The target is Ribosome-binding factor A from a Planctomycetota bacterium.

Target sequence: MASDRRRKQLARAIQQRISHLLIYEMKDPRASFVTITGVDINQDLSIAEIRYTTLESGARSKTQHMLDHAAGFLRTQIAHEIDIRSAPRLDFQYDLGAERVALIEQLLIDAKKGEPAEVDSDSDESQGPQTEA

Starting binder sequence: SYVEILEAVLAELESMPSPSQSDFNRVHARLLKYGRKLLKENGKDDEEVRRRIARVFARYNELLFKWIAQQ

A model of the two together, with the target as the first chain:
């Protein structure tokens, strides 16, 4: 079976090649909104799990069907471009983890903007507006 | 506008001399945020905005796959 280094090298090549094909060779306009976020390959190189996101989250089912329908074409192009005897079968999976990580990072940034440096305007509240009395 | 913000977010990535995986992840998240807002707020009548969004994402994906090839 393939070493971890060989599998990682192949995964990067597949990610690079699929990303290129989605930009330049796909007829469906939704392909340009797809980002391949990662590839994992099993030990005997028979299956590649391809993780993706899409800009149009409401069209996720349509995007999944487009990728599944194109899988044979993409597999053929990968086999031609990558020096392996048989390209792995492509299994496209939506990457909920990458989307969730990005959301969490944004929430942390927003929370830090609301932190003590902005609360220091307490001096403004305690001293600025005094009603006459 | 959101389309100008989207284009500026991509330009920030293009200006980085040695972007990291974390840089790509942060830029991708911002592109998704602003791209989705643009699609929600712009109807079918704004095909030029839709083309600009598609161009930005295609360029981001191109930067990503080229970066992966260098790793």
């Amino acid at each position: 079976m393939a070493s971890d280094r060989r599998r990682k090298q192949l995964a990067r090549a597949i990610q690079q090649r699929i990303s290129h094909l989605l930009i330049y060779e796909m007829k469906d306009p939704r392909a340009s909104f797809v980002t391949i976020t990662g590839v994992d390959i099993n030990q005997d190189l028979s299956i590649a799990e391809i993780r993706y996101t899409t800009l149009e989250s409401g069209a996720r089912s349509k995007t999944q069907h487009m990728l599944d329908h194109a899988a044979g074409f993409l597999r053929t192009q990968i086999a031609h471009e990558i020096d392996i005897r048989s390209a792995p079968r492509l299994d496209f999976q939506y990457d909920l983890g990458a989307e969730r990580v990005a959301l969490i990072e944004q929430l942390l940034i927003d929370a830090k903007k609301g932190e003590p440096a902005e609360v220091d305007s307490d001096s403004d509240e305690s001293q600025g507006p005094q009603t006459e009395a | 506008s959101y389309v100008e913000i989207l284009e500026a977010v991509l330009a920030e990535l293009e200006s980085m001399p040695s972007p990291s995986q974390s840089d790509f992840n942060r830029v991708h998240a911002r592109l998704l945020k602003y791209g989705r807002k643009l699609l929600k707020e712009n109807g079918k009548d704004d095909e030029e905005v839709r083309r600009r969004i598609a161009r930005v994402f295609a360029r981001y994906n191109e930067l990503l796959f080229k970066w992966i090839a260098q790793q």

All structures and binding outcomes here are computer predictions, not measurements.

## Alanine 69 to glycine

With the binder's alanine 69 changed to glycine, predicted binding stayed about the same. Ala69, in helix 3, had rested against target Gln16, which glycine hardly reached. Elsewhere, binder Arg36 gained a hydrogen bond to target Tyr94, and binder Gln71 met target Arg12. The mutation was not kept.

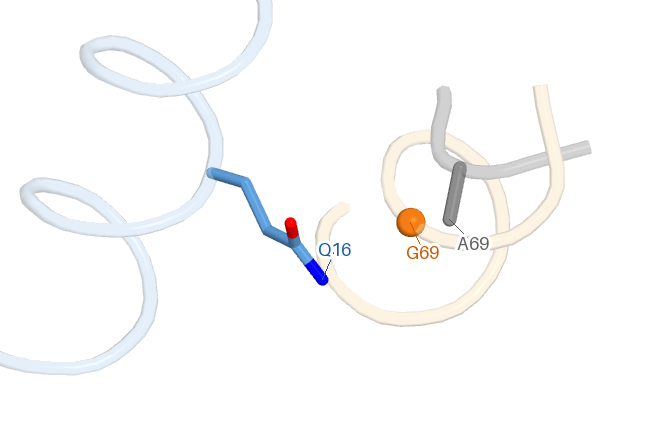
Alanine 69 to glycine beside target Gln16, with the old side chain gray, the new one orange and target residues blue. The close-ups each come from a single predicted structure, whose polar contacts are dashed; the text goes by what most predictions agree on, which may be fewer bonds.

## Arginine 36 to tryptophan

Swapping arginine 36 for tryptophan made the modelled complex less stable. From helix 2, Arg36 had hydrogen-bonded to the backbone of target Thr54 and Leu55, packed against Leu55 and formed a salt bridge with Glu99. Tryptophan kept the Leu55 contacts and lay against Ser57, Glu99 and Ala102, but a rigid, neutral ring may suit this acidic neighborhood poorly.

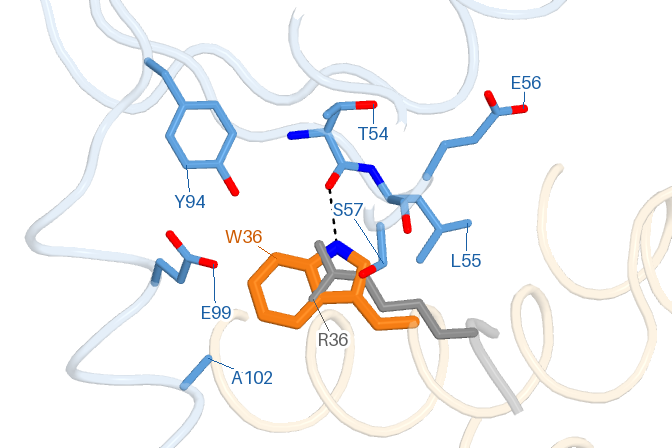
Arginine 36 to tryptophan, with target Thr54, Leu55, Ser57, Glu99 and Ala102.

## Leucine 64 to valine

Introducing leucine 64 to valine sharply decreased predicted affinity. Leu64, in helix 3, only grazed target Thr35 and Ile36, and valine made no lasting contact. So small a change hardly explains the drop; perhaps leucine supports the binder's own fold.

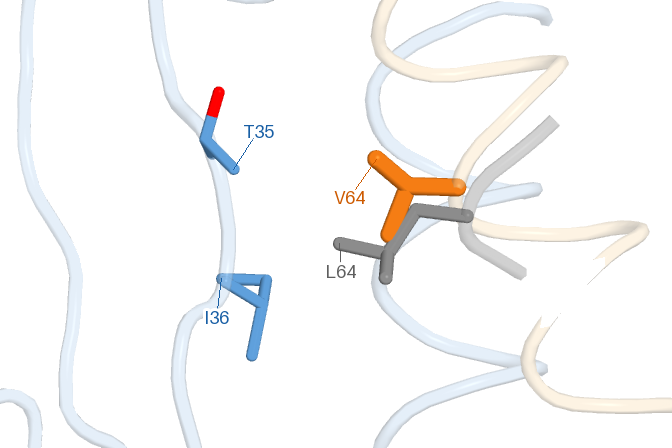
Leucine 64 to valine, near target Thr35 and Ile36.

## Alanine 54 to leucine

The alanine 54 to leucine mutant was computed to be affinity-reducing. Both side chains sat against target Phe33 from helix 3, so the contacts give no clear reason. There may be too little room for leucine.

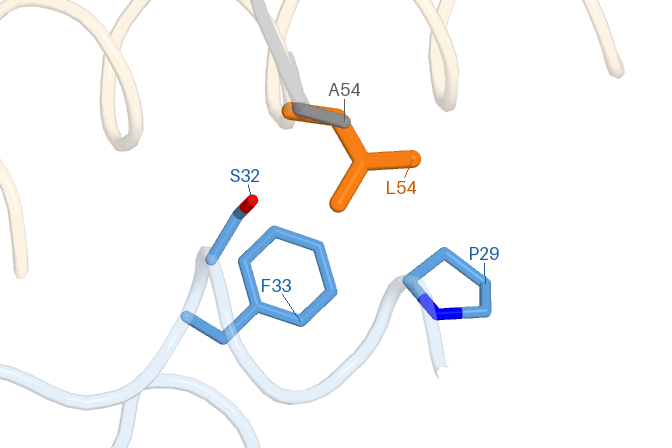
Alanine 54 to leucine, with target Pro29, Ser32 and Phe33.

## Histidine 28 to tyrosine

With histidine 28 changed to tyrosine, the binder was expected to bind less readily. His28, in helix 2, had packed against the target's strand residues Thr35 and Thr53 and hydrogen-bonded to Thr53. Tyrosine hydrogen-bonded to both but stopped packing against Thr53, suggesting that fit mattered more than added bonding.

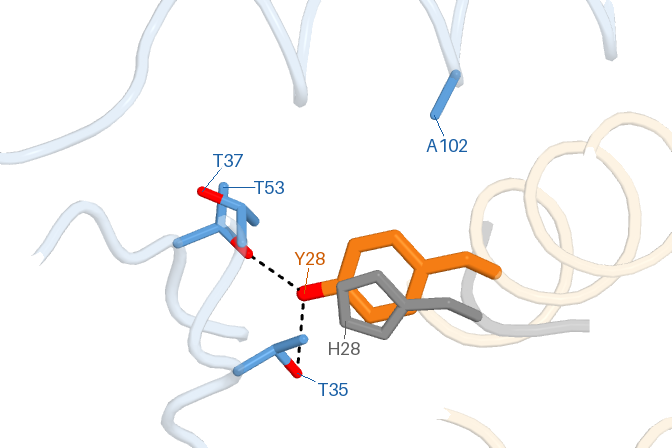
Histidine 28 to tyrosine, with target Thr35, Thr37 and Thr53.

## Glycine 35 to tyrosine

Changing glycine 35 to tyrosine greatly weakened predicted binding. Gly35, in helix 2, had just brushed target Leu55, and the mutant could not be placed reliably on the target. A large ring probably found no room where there had been no side chain.

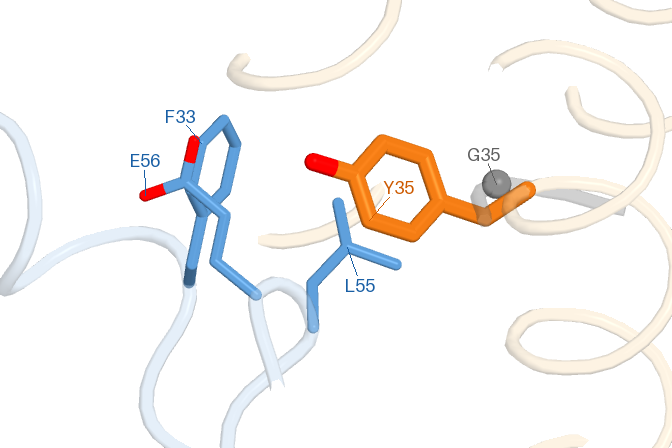
Glycine 35 to tyrosine, laid onto the earlier design's pose, with target Phe33, Leu55 and Glu56.

## Arginine 36 to tyrosine

For the arginine 36 to tyrosine mutant, predicted binding deteriorated. Tyrosine lost arginine's backbone hydrogen bonds and its salt bridge to target Glu99, and scarcely reached Leu55. As with tryptophan, a neutral aromatic ring seemed a poor substitute for a flexible, positive side chain.

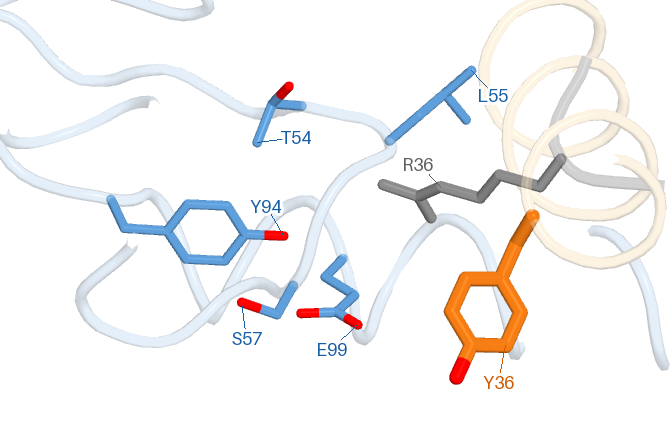
Arginine 36 to tyrosine, with target Thr54, Leu55 and Glu99.

## Histidine 28 to valine

Once the binder acquired histidine 28 to valine, the modelled complex was far less stable, and its arrangement was uncertain. Short, nonpolar valine could not supply histidine's hydrogen bond to target Thr53. Taken with the tyrosine result, this suggested that the site needs both histidine's size and its polarity.

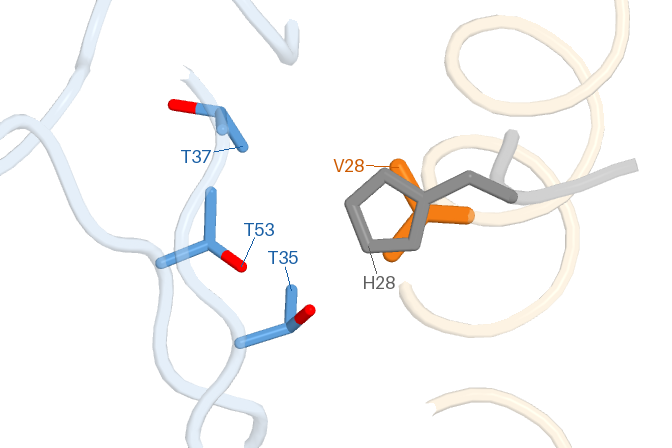
Histidine 28 to valine, with target Thr35, Thr37 and Thr53.

## Isoleucine 68 to valine

Introducing isoleucine 68 to valine increased predicted affinity. Both residues packed against target Arg12 and Gln15 from the end of helix 3, and the smaller one may have fitted more comfortably. Binder Arg36 also hydrogen-bonded to target Tyr94, but it had done so in the Gly69 and Val64 mutants too, leaving the gain largely unexplained. This mutant became the working design.

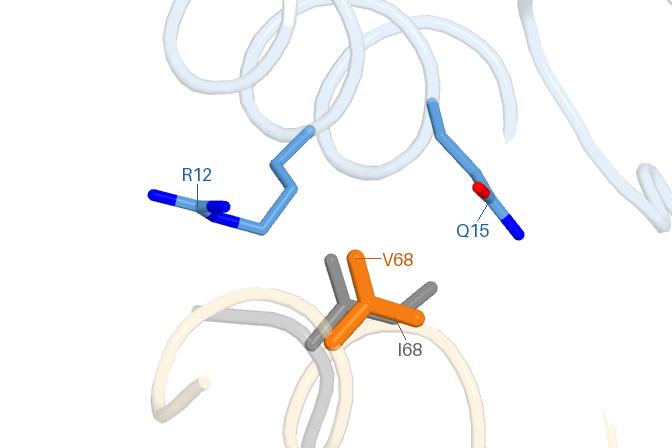
Isoleucine 68 to valine, against target Arg12 and Gln15.

## Phenylalanine 65 to lysine

Phenylalanine 65 to lysine was predicted to be strongly affinity-reducing. From helix 3, Phe65 had covered Gln16, Ser19, His20, Ile23 and Tyr24 along a target helix. The mutant had no dependable bound arrangement, probably because a thin, charged chain could not replace that broad nonpolar surface.

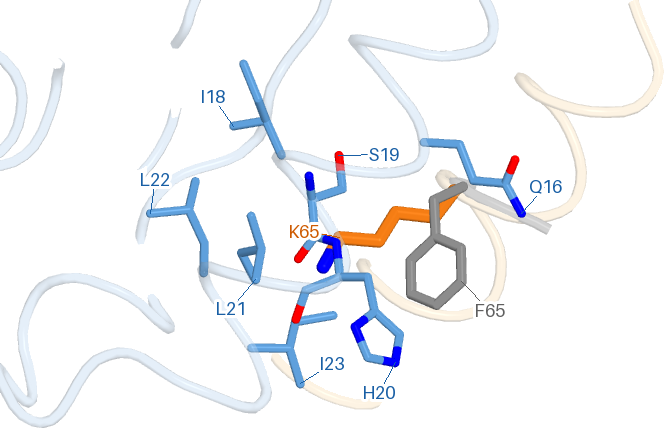
Phenylalanine 65 to lysine, laid onto the earlier design's pose, with target Gln16, Ser19, His20 and Ile23.

## Lysine 33 to valine

With lysine 33 changed to valine, the binder was expected to bind more readily. Lys33, in helix 2, had touched target Gln106 and formed a salt bridge with Asp110. Valine gave up the bridge and packed against Glu105, Gln106 and Ile109.

Binder Ala29 also gained contact with target Val101 and Glu105, and binder Arg30 with Glu105, while Arg36 lost its bond to target Tyr94. The compact side chain seemingly let the two helices settle closer. The working design now carried Val33 and Val68.

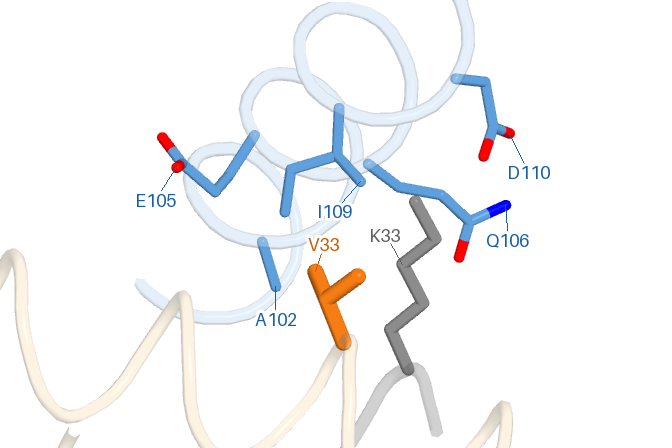
Lysine 33 to valine, with target Glu105, Gln106, Ile109 and Asp110.

## Serine 18 to aspartate

Changing serine 18 to aspartate left predicted binding about as it was. Neither residue made lasting contact with the target from this binder loop, so the new charge probably faced solvent. Ser18 stayed.

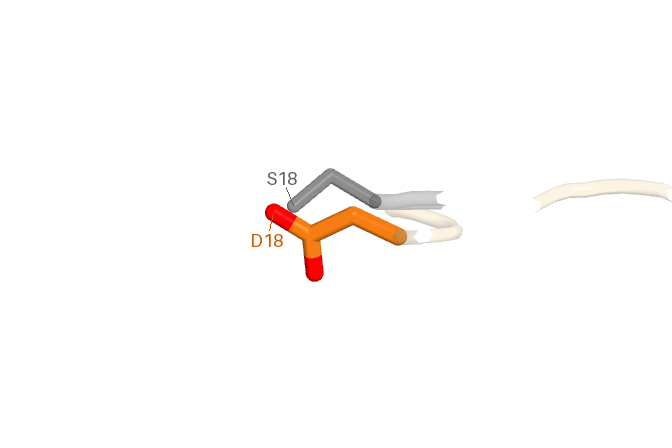
Serine 18 to aspartate, with no target residue close enough to draw.

## Arginine 30 to leucine

For the arginine 30 to leucine mutant, predicted binding persisted essentially unchanged. Both residues leaned on target Glu105 from helix 2, suggesting that this contact did not depend on charge. The working design kept Arg30.

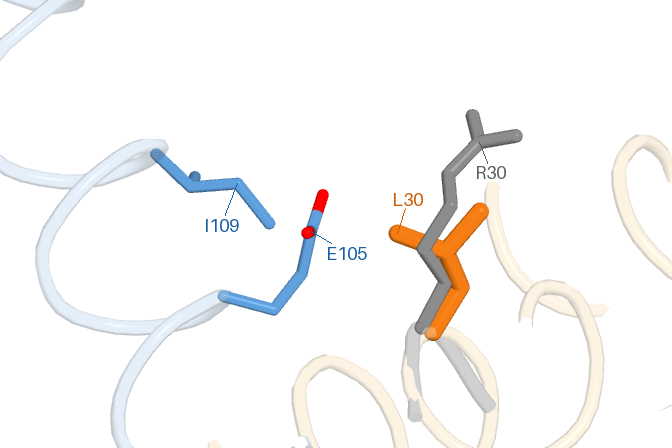
Arginine 30 to leucine, with target Glu105 and Ile109.

## Glutamate 62 to glutamine

With glutamate 62 replaced by glutamine, the modelled complex was less stable. In the working design, Glu62 of helix 3 only skimmed target Ile23 and Tyr24, whereas glutamine hydrogen-bonded to Tyr24. The contacts did not explain the loss, though the negative charge may have been useful.

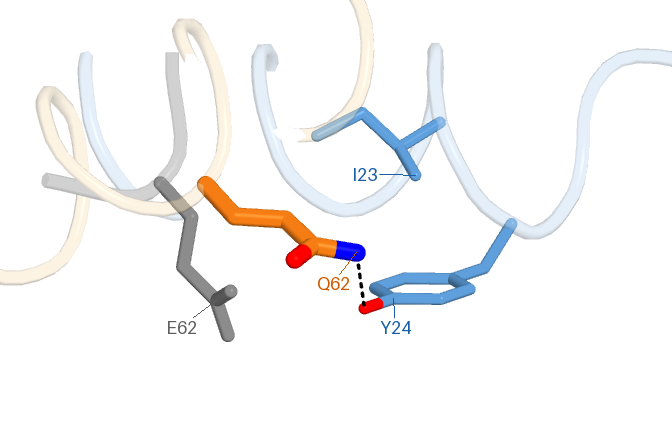
Glutamate 62 to glutamine, with target Ile23 and Tyr24.

## Arginine 26 to glutamine

Introducing arginine 26 to glutamine left predicted affinity roughly unchanged. Arg26, in helix 2, had made only a glancing contact with target Glu105, so losing it apparently cost little. The mutation was not carried forward.

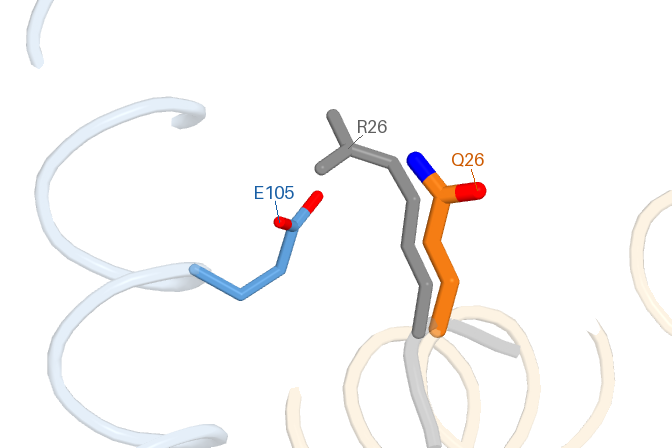
Arginine 26 to glutamine, near target Glu105.

## Alanine 29 to threonine

The alanine 29 to threonine mutant was computed to be about affinity-neutral. Like alanine, threonine nestled against target Val101, Ala102 and Glu105 from helix 2. Small gains and losses of contact elsewhere seemed to balance, and Ala29 remained.

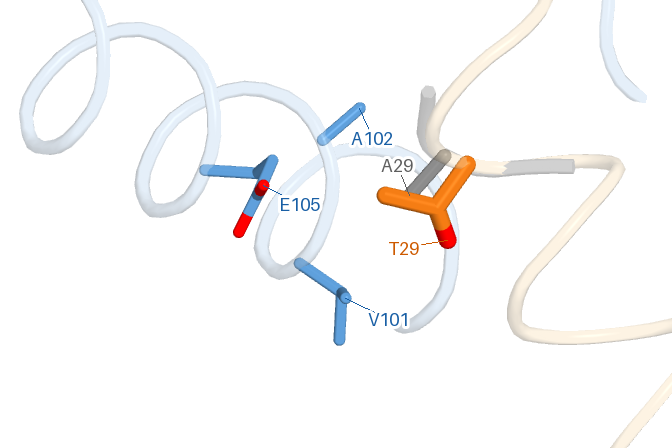
Alanine 29 to threonine, against target Val101, Ala102 and Glu105.

## Arginine 36 to lysine

With arginine 36 changed to lysine, the binder was expected to bind much as before. Lysine packed against target Leu55 without arginine's backbone hydrogen bonds or its salt bridge to Glu99. Since both aromatic replacements had fared worse, flexibility and positive charge probably mattered more than those particular bonds. Arg36 was retained.

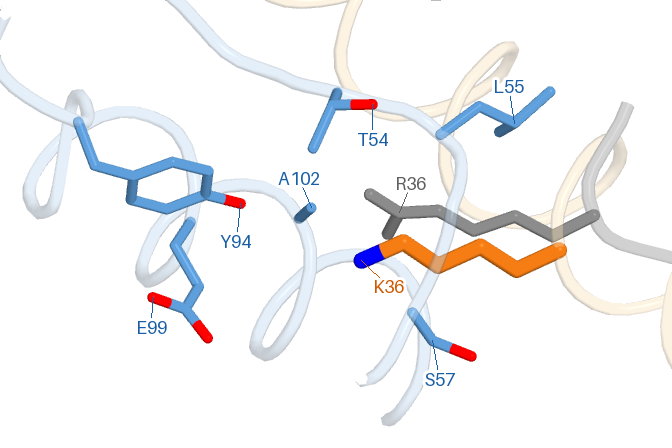
Arginine 36 to lysine, with target Thr54, Leu55 and Glu99.

## The resulting design

The best design combined isoleucine 68 to valine with lysine 33 to valine. It was predicted to bind far better than the starting binder, with a confidently modelled interface.

Final sequence: SYVEILEAVLAELESMPSPSQSDFNRVHARLLVYGRKLLKENGKDDEEVRRRIARVFARYNELLFKWVAQQ

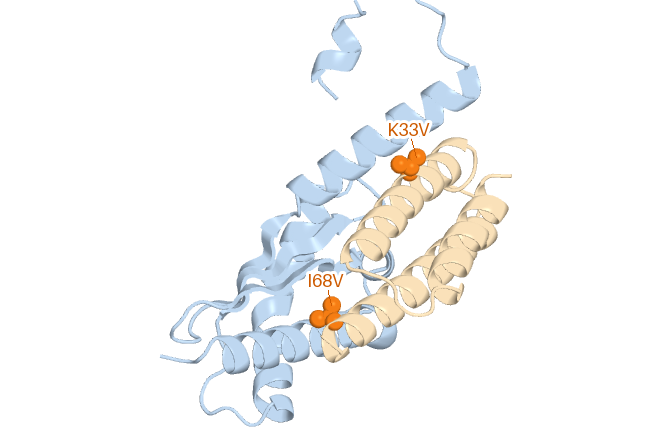
The final complex, with the target pale blue, the binder pale orange and the changed side chains as orange spheres.

## What this target wants

The predictions favor a binder whose helices 2 and 3 fit closely against the target. In helix 2, they favor histidine at 28 against target Thr35 and Thr53, a small residue at 29, and compact, nonpolar valine at 33 against Glu105, Gln106 and Ile109. Position 36 suits a long, positive side chain beside target Leu55, which binder Leu32, Leu39 and Phe57 also surround.

In helix 3, they favor phenylalanine at 65 against the target helix bearing Gln16 and Ser19, and valine at 68 against Arg12 and Gln15. Leu64 and Glu62 appear worth keeping despite their faint contacts. Binder Asn61 hydrogen-bonded to target Val34 and Thr35, though it was never varied.

Binder positions 18, 26, 30 and 69 tolerated the substitutions tried. The predictions argue against bulk at 35 or 54, aromatic rings at 36, tyrosine or valine at 28, and lysine at 65.